Tuning an antibody Fv against Hexamita inflata NEK

Target sequence, from NEK: MSIAIFTNFGYTTQDGELTPLMIAARNNNGQLVEQFICQAGIKDKLGKTALMYAVHAQSYSSIDILKLQENKIFDNYNQTALDHAIEYGFNEVIEHLKA

Starting antibody Fv: VH: QVQLQQSGGGLVQPGGSMKIFCAASGFDFSQKKMDWVRQSPEKGLEWVAEIRPKSKNYETYYAESVKGRFTITRDDSKSRMSLQMNSLRAEDTGIYYCSGREGYIYYWGQGTTVTVSS VL: DIQLTQTPLSLPVSLGDQASISCRSSQSFSEGFAGDSLHWYLQKPGQSPKLLIYKASERASGVPDRFSGSGSGTDFTLKISSVEAEDLGVYFCSQDDERMTFGGGTKLEIK

Predicted structure:
Amino acid sequence: MSIAIFTNFGYTTQDGELTPLMIAARNNNGQLVEQFICQAGIKDKLGKTALMYAVHAQSYSSIDILKLQENKIFDNYNQTALDHAIEYGFNEVIEHLKA
Amino acid sequence: QVQLQQSGGGLVQPGGSMKIFCAASGFDFSQKKMDWVRQSPEKGLEWVAEIRPKSKNYETYYAESVKGRFTITRDDSKSRMSLQMNSLRAEDTGIYYCSGREGYIYYWGQGTTVTVSS
Amino acid sequence: DIQLTQTPLSLPVSLGDQASISCRSSQSFSEGFAGDSLHWYLQKPGQSPKLLIYKASERASGVPDRFSGSGSGTDFTLKISSVEAEDLGVYFCSQDDERMTFGGGTKLEIK
């Protein structure tokens, strides 16, 4: 019952807490990503989105779904998911994000 | 092979100015953010400044302790980063390292000593 | 931002001892990033920090098997199974899940 209804932009989880969407993105579970897509825009305590979790896990099917919703969202470090991929040199992820 | 070669540094009076430099090779400098980190006996390793690549409009960020006094710049054509340090204080004394990321690994320059003393 | 607290500040050992160094963060890293963001360095006098462990547990190239890293959430540990003379120096943890921060350092030294 602790789902507070906000605009998806601006909602931030508690310290150490991940949304089901973030977990699904990290695990590259495209069906669960689609199931929990209503959580798009929610950030963790450090400003990370589900798309950013997918980028670092190189979860390509999740990236392809989540980029439609979250590609322009910044973390607390003023970095988008694409910025993360470029900084780390994840070239195939960059291609998925730009497609 | 990533290499970061630093130059500049030395002794300067309080209130003075100094510029230090970092030349990079072995990675795509123009695509990467670059950082300055300093080390002192009192504060250990302390992040100082960051400059983002052209794709992020060369945005800059500064530690609160140096904001307004230090200016980080880069010249992508020379793969070089610079730190202009104005209104220097004794607490700015330390070893200054340039740093850049390739993958999960940060590479470090050899360090440049800056001493602010009367 | 994220503060890193290392313990102990000084760790005197005999050669061949096990050594354990702790790094605690002031808040949890992003899960899945935490393994990607926490690193360990060794600094010897007059040198820049040298990477030992990245992503909390991955040994950098050329780092001997006696070094291991572990941890998650807010608590991370560097272990040396049998200290050799070349291991002496100051160990730092670092994080880059947001603005770069560093632990205060742990000096590994002979008793």

The site spans the target's helices, including Tyr53, His56, Asp83, Glu87 and Tyr88, and loops carrying Asp15, Leu46, Lys48, Tyr77 and Phe90. Binder residues are marked VH or VL, and unmarked ones belong to the target; numbering is sequential along each chain. Every structure and effect on binding here comes from computation, not experiment. Each mutant is compared with the parent sequence, the best design so far.

1. Problem: VH Glu102, in CDR-H3, has no lasting target contact. How does E102G stack up against the parent sequence? Solution: Ahead in predicted binding, so it is kept. Glycine makes no lasting contact either. VH Lys33 gains a backbone hydrogen bond to Glu87, while it and VH Arg101 lose their salt bridges there. These contacts hardly explain the gain.

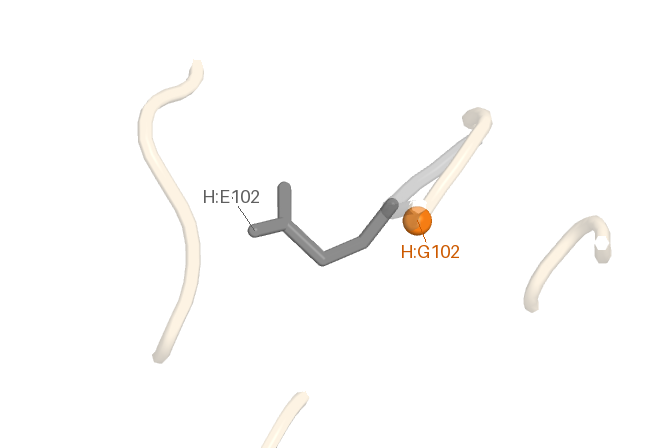
VH E102G, with no target residue near enough to draw; close-ups show old side chains gray, new ones orange and target residues blue. These views use one predicted model apiece and draw its polar contacts as dashes; a bond that most other predictions lack is treated as absent in the text.

2. Problem: VH Lys56, in CDR-H2, rests against Asp83 in a salt bridge. Does K56Q improve predicted binding? Solution: No, it falls sharply. The mutant cannot be placed reliably on the target, perhaps because neutral glutamine removes a charge pair this parent depends on.

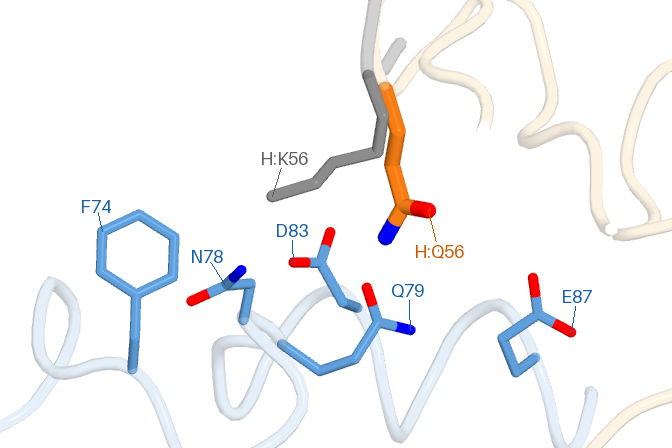
VH K56Q laid onto the earlier pose, with Asn78, Gln79 and Asp83.

3. Problem: VL Glu98, in CDR-L3, lies against Leu46. Does E98G leave modelled binding better or worse? Solution: Better, and it is carried forward. Glycine only grazes Tyr77, and VH Lys32 gains a hydrogen bond to the Glu87 backbone. Removing a bulky, charged group beside a hydrophobic leucine may help the loop settle.

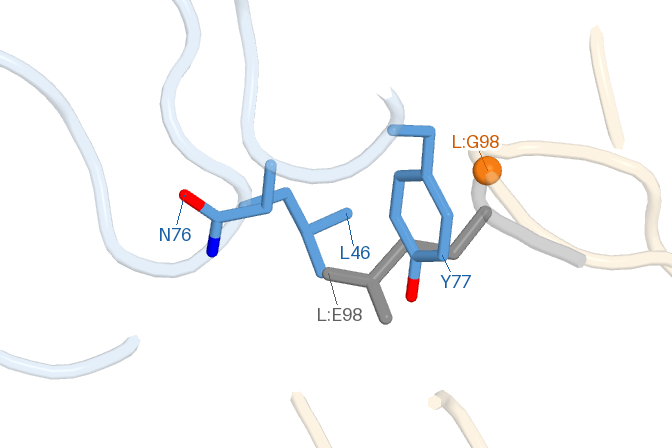
VL E98G with Leu46, Asn76 and Tyr77.

4. Problem: VH Lys33, in CDR-H1, touches Glu87 and makes a backbone hydrogen bond with it. After K33F, how well should the binder bind? Solution: Probably much less well. Phenylalanine still touches Glu87, but that hydrogen bond goes, as do those from VH Lys32 to Glu87 and VH Arg52 to Gln79. A nonpolar ring seems a poor neighbor for the carboxylate.

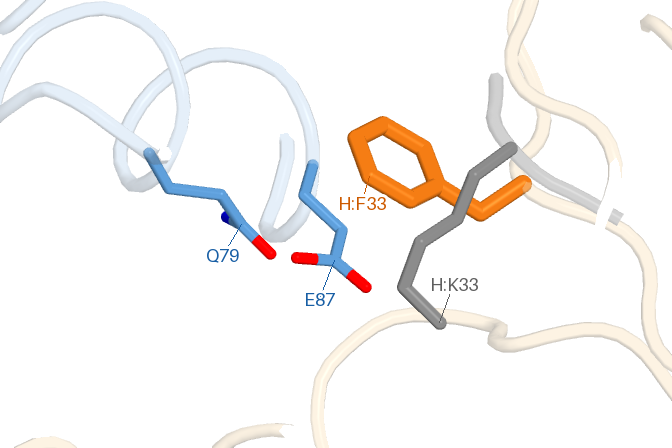
VH K33F with Gln79 and Glu87.

5. Problem: VH Lys33 meets Glu87, while VH Lys56 bonds to Asp83 and the Asn78 backbone. With K33F and K56Q together, is the binder predicted to attach better? Solution: No, far less well. No dependable pose emerges. Each change has already hurt alone, and together they remove positive charge facing an acidic helix.

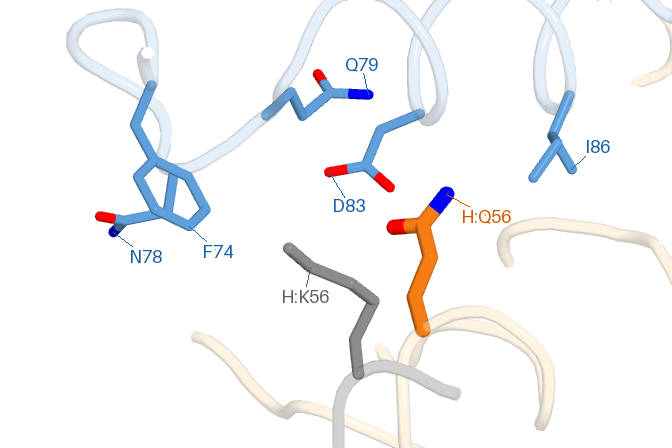
VH K56Q in the double mutant, with Asn78, Gln79 and Asp83.

6. Problem: VH Tyr104, in CDR-H3, nestles against Tyr88 and Phe90. How does Y104F compare with the parent sequence? Solution: It falls behind in predicted binding. The ring keeps both partners and adds His56, but VH Lys32 and VH Lys33 lose hydrogen bonds to Glu87. The missing hydroxyl had no evident partner, so its role may be indirect.

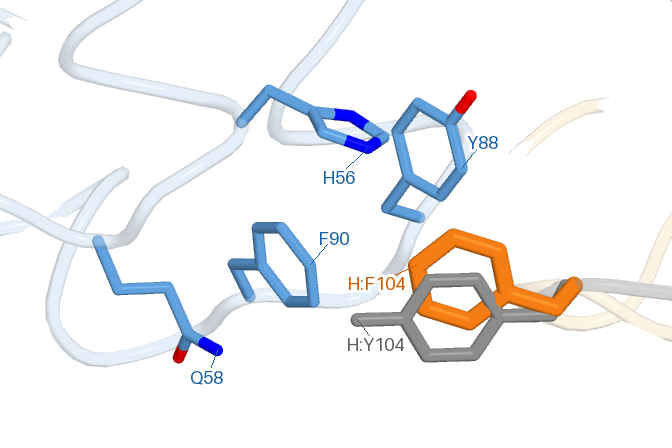
VH Y104F with His56, Tyr88 and Phe90.

7. Problem: Does VH Y104G, which removes the ring lying against Tyr88 and Phe90, raise computed binding? Solution: No, it drops. Glycine merely brushes Glu87 and Tyr88, and VH Lys32 loses its bond to Glu87. VL Asp36 now touches Tyr88, but apparently cannot replace the aromatic contact.

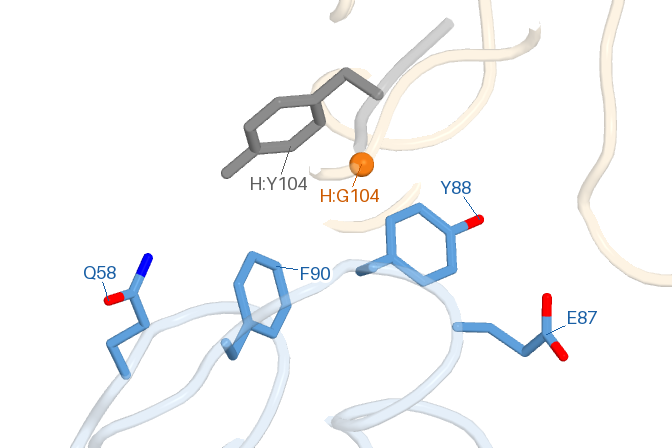
VH Y104G with Glu87, Tyr88 and Phe90.

8. Problem: VH Y104W puts a larger ring where tyrosine meets Tyr88 and Phe90. Is predicted binding better or worse? Solution: Neither; it looks about equal, and tyrosine stays. Tryptophan keeps both partners and reaches His56, though VH Arg101 loses its hydrogen bond to Tyr88. An aromatic ring bearing a polar group seems to suit this spot.

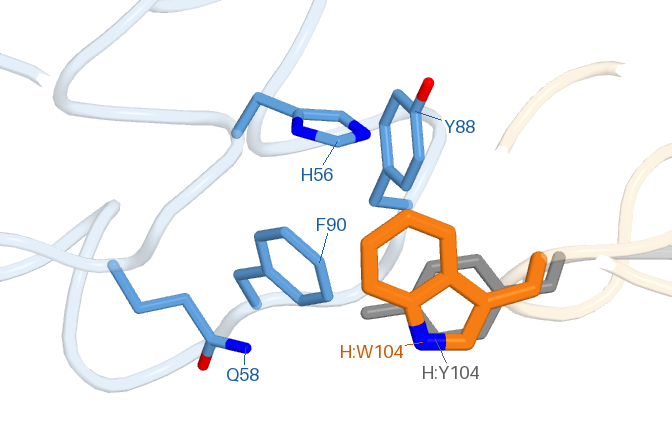
VH Y104W with His56, Tyr88 and Phe90.

9. Problem: VL Gly98 only skims Tyr77. After G98Y, what binding can we expect? Solution: Probably weaker than before. The new ring leans on Tyr77, but hydrogen bonds from VH Lys33 to Glu87 and VH Arg52 to Asn78 disappear. Glycine outdoes both glutamate and tyrosine here, suggesting that space or flexibility matters more than added contact.

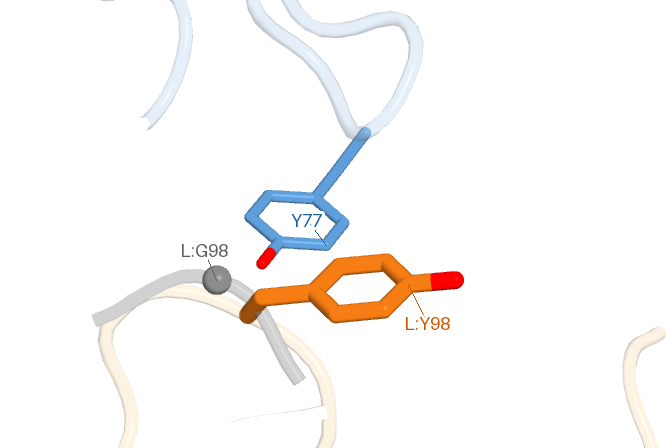
VL G98Y with Tyr77.

10. Problem: VL Ser28, in CDR-L1, makes a backbone hydrogen bond with Asp15. Does S28R make the modelled binder attach better? Solution: No, about as before, so serine stays. Arginine finds no stable partner despite the nearby acid. A new bond from VH Lys32 to the Ile86 backbone may offset the loss.

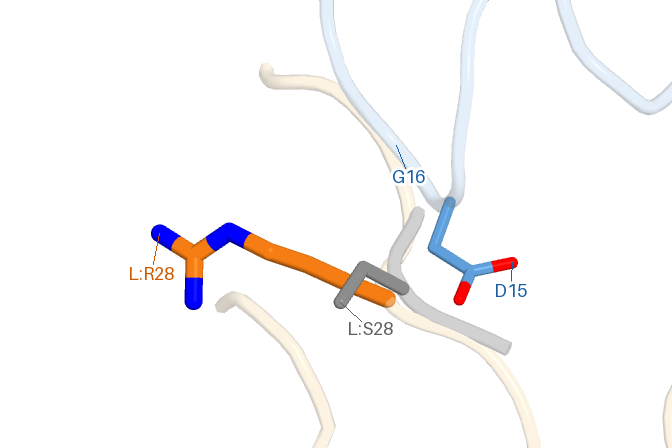
VL S28R with Asp15 and Gly16.

11. Problem: VH Tyr106 has no persistent target contact, and VL Asp36 hydrogen-bonds to His56. Where do VH Y106F and VL D36R together stand against the parent sequence? Solution: Roughly level in predicted binding, and neither is kept. The phenylalanine stays clear of the target, while the arginine bonds to the His56 backbone. One polar link may simply replace another, though the changes' separate effects are unknown.

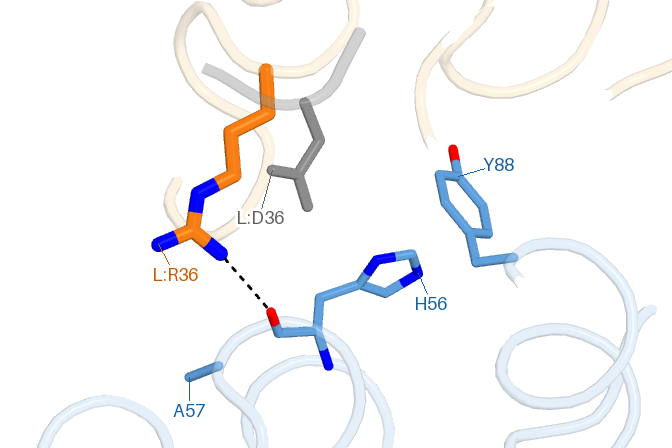
VL D36R with His56, Ala57 and Tyr88.

12. Problem: VL Gly32, in CDR-L1, lightly touches His56. Does G32A improve predicted binding? Solution: No, it stays about the same, and glycine remains. Alanine contacts Tyr53, and VL Glu31 gains a backbone hydrogen bond there, but VL Ser30 and VL Phe33 lose hold of that tyrosine. A methyl group appears to fit by trading contacts.

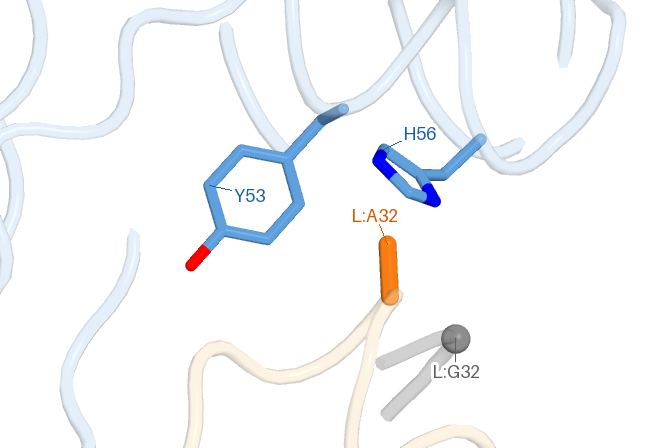
VL G32A with Tyr53 and His56.

13. Problem: VH Lys56 bonds to Asp83 and the Asn78 backbone, and VL Glu31 forms a salt bridge with Arg26. Do VH K56Q and VL E31N together leave computed binding better or worse? Solution: Better, and both join the parent sequence. The glutamine still touches Asp83, while the asparagine hydrogen-bonds to Lys48, His56 and Tyr88. VH Lys33 regains its Glu87 salt bridge and, with VH Glu50, settles against Tyr77. Asparagine's amide can both donate and accept hydrogen bonds, which may make the charge on VH Lys56 dispensable. K56Q hurt an earlier parent, but E31N is never tried alone, so the gain belongs to the pair.

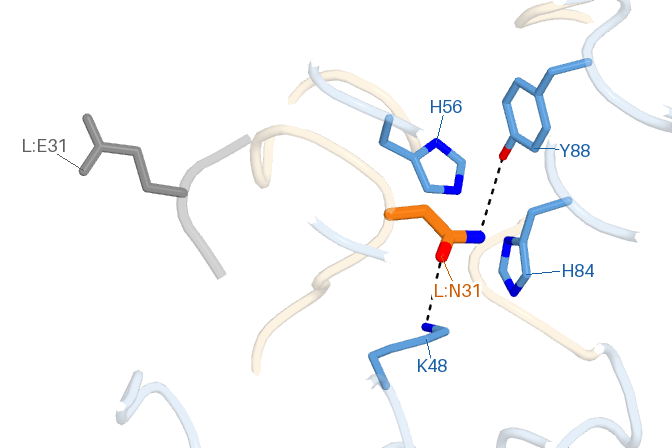
VL E31N, with the old binder laid onto the new pose, beside Lys48, His56, His84 and Tyr88.

14. Problem: VH Tyr104 still sits against Tyr88 and Phe90. After Y104L, how well is the binder expected to bind? Solution: Probably far less well. Leucine touches both rings, yet VH Lys32 loses its bond to Glu87, and VH Lys33 and VH Glu50 lose contacts with Tyr77. Hydrophobicity alone seems insufficient. Phenylalanine and glycine also cost that VH Lys32 bond, whereas tryptophan preserves it, so this position may steady the surrounding interface.

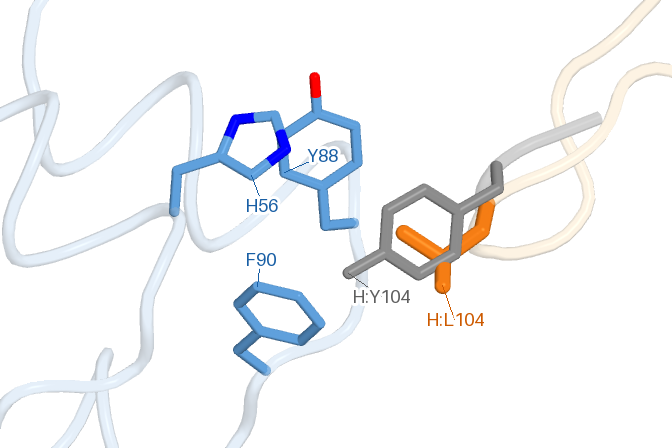
VH Y104L with His56, Tyr88 and Phe90.

15. Problem: VL Gln27 brushes Asp15, Lys45 and Leu46, while VL Arg99 lies against Tyr77 and hydrogen-bonds to it. With Q27Y and R99K, is the binder predicted to attach better? Solution: No, less well. The tyrosine contacts Asp15 and Leu46 and bonds to Asp44, while the lysine touches Tyr77 without a hydrogen bond. The pose shifts, and VH Lys33 and VH Glu50 also let go of Tyr77. That loosened grip may outweigh the gains, though neither change can be singled out.

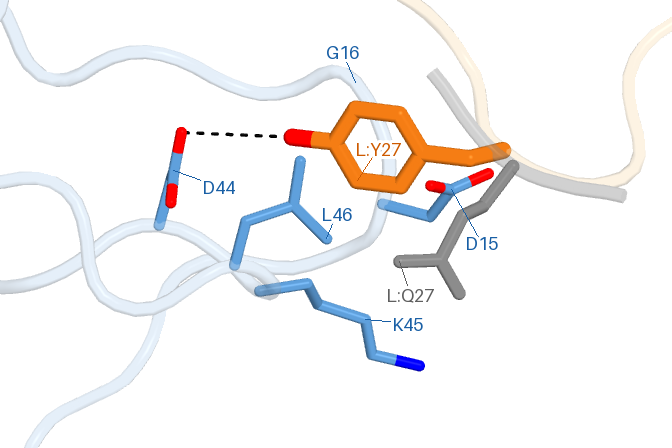
VL Q27Y with Asp15, Asp44, Lys45 and Leu46.

16. Problem: VL Gly32 now just grazes Arg26 and His56. How does G32L measure up to the parent sequence? Solution: Behind it in predicted binding. Leucine presses against Tyr53 and His56, but VL Asn31 loses its hydrogen bonds to Lys48 and Tyr88. Alanine was tolerated in an earlier parent; this larger side chain probably displaces its neighbor.

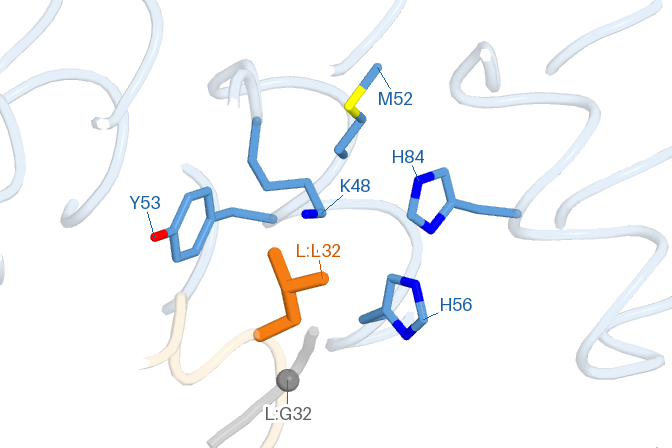
VL G32L with Lys48, Tyr53 and His56.

The best design is mutant 13, carrying VH E102G, VH K56Q, VL E98G and VL E31N. Its interface is modelled with confidence, and its predicted binding is far better than the start's.

Final sequence: VH: QVQLQQSGGGLVQPGGSMKIFCAASGFDFSQKKMDWVRQSPEKGLEWVAEIRPKSQNYETYYAESVKGRFTITRDDSKSRMSLQMNSLRAEDTGIYYCSGRGGYIYYWGQGTTVTVSS VL: DIQLTQTPLSLPVSLGDQASISCRSSQSFSNGFAGDSLHWYLQKPGQSPKLLIYKASERASGVPDRFSGSGSGTDFTLKISSVEAEDLGVYFCSQDDGRMTFGGGTKLEIK

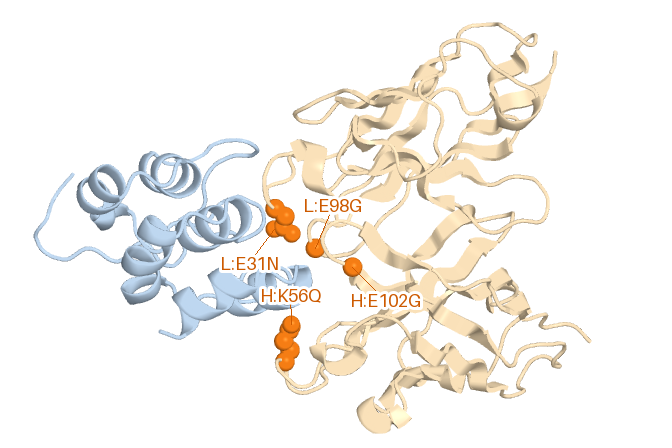
The final complex, with the target pale blue, the binder pale orange and changed side chains as orange spheres.

What does this target want? The predictions favor positive side chains around Glu87, supplied by VH Lys32, VH Lys33 and VH Arg101, although of these only VH Lys33 is probed. Against Tyr88 and Phe90 they favor tyrosine or tryptophan at VH 104. Tyr77 is held by hydrogen bonds from VH Glu50, VH Arg52 and VL Arg99. The best design also places asparagine at VL 31, among Lys48, His56 and Tyr88, paired with glutamine at VH 56.

Glycine is favored at VH 102 and VL 98, and a small residue at VL 32. The models argue against bulk at VL 32 or VL 98, phenylalanine at VH 33, and phenylalanine, leucine or glycine at VH 104. They also discourage removing the VH 56 charge on its own, or adding contacts that cost neighboring hydrogen bonds.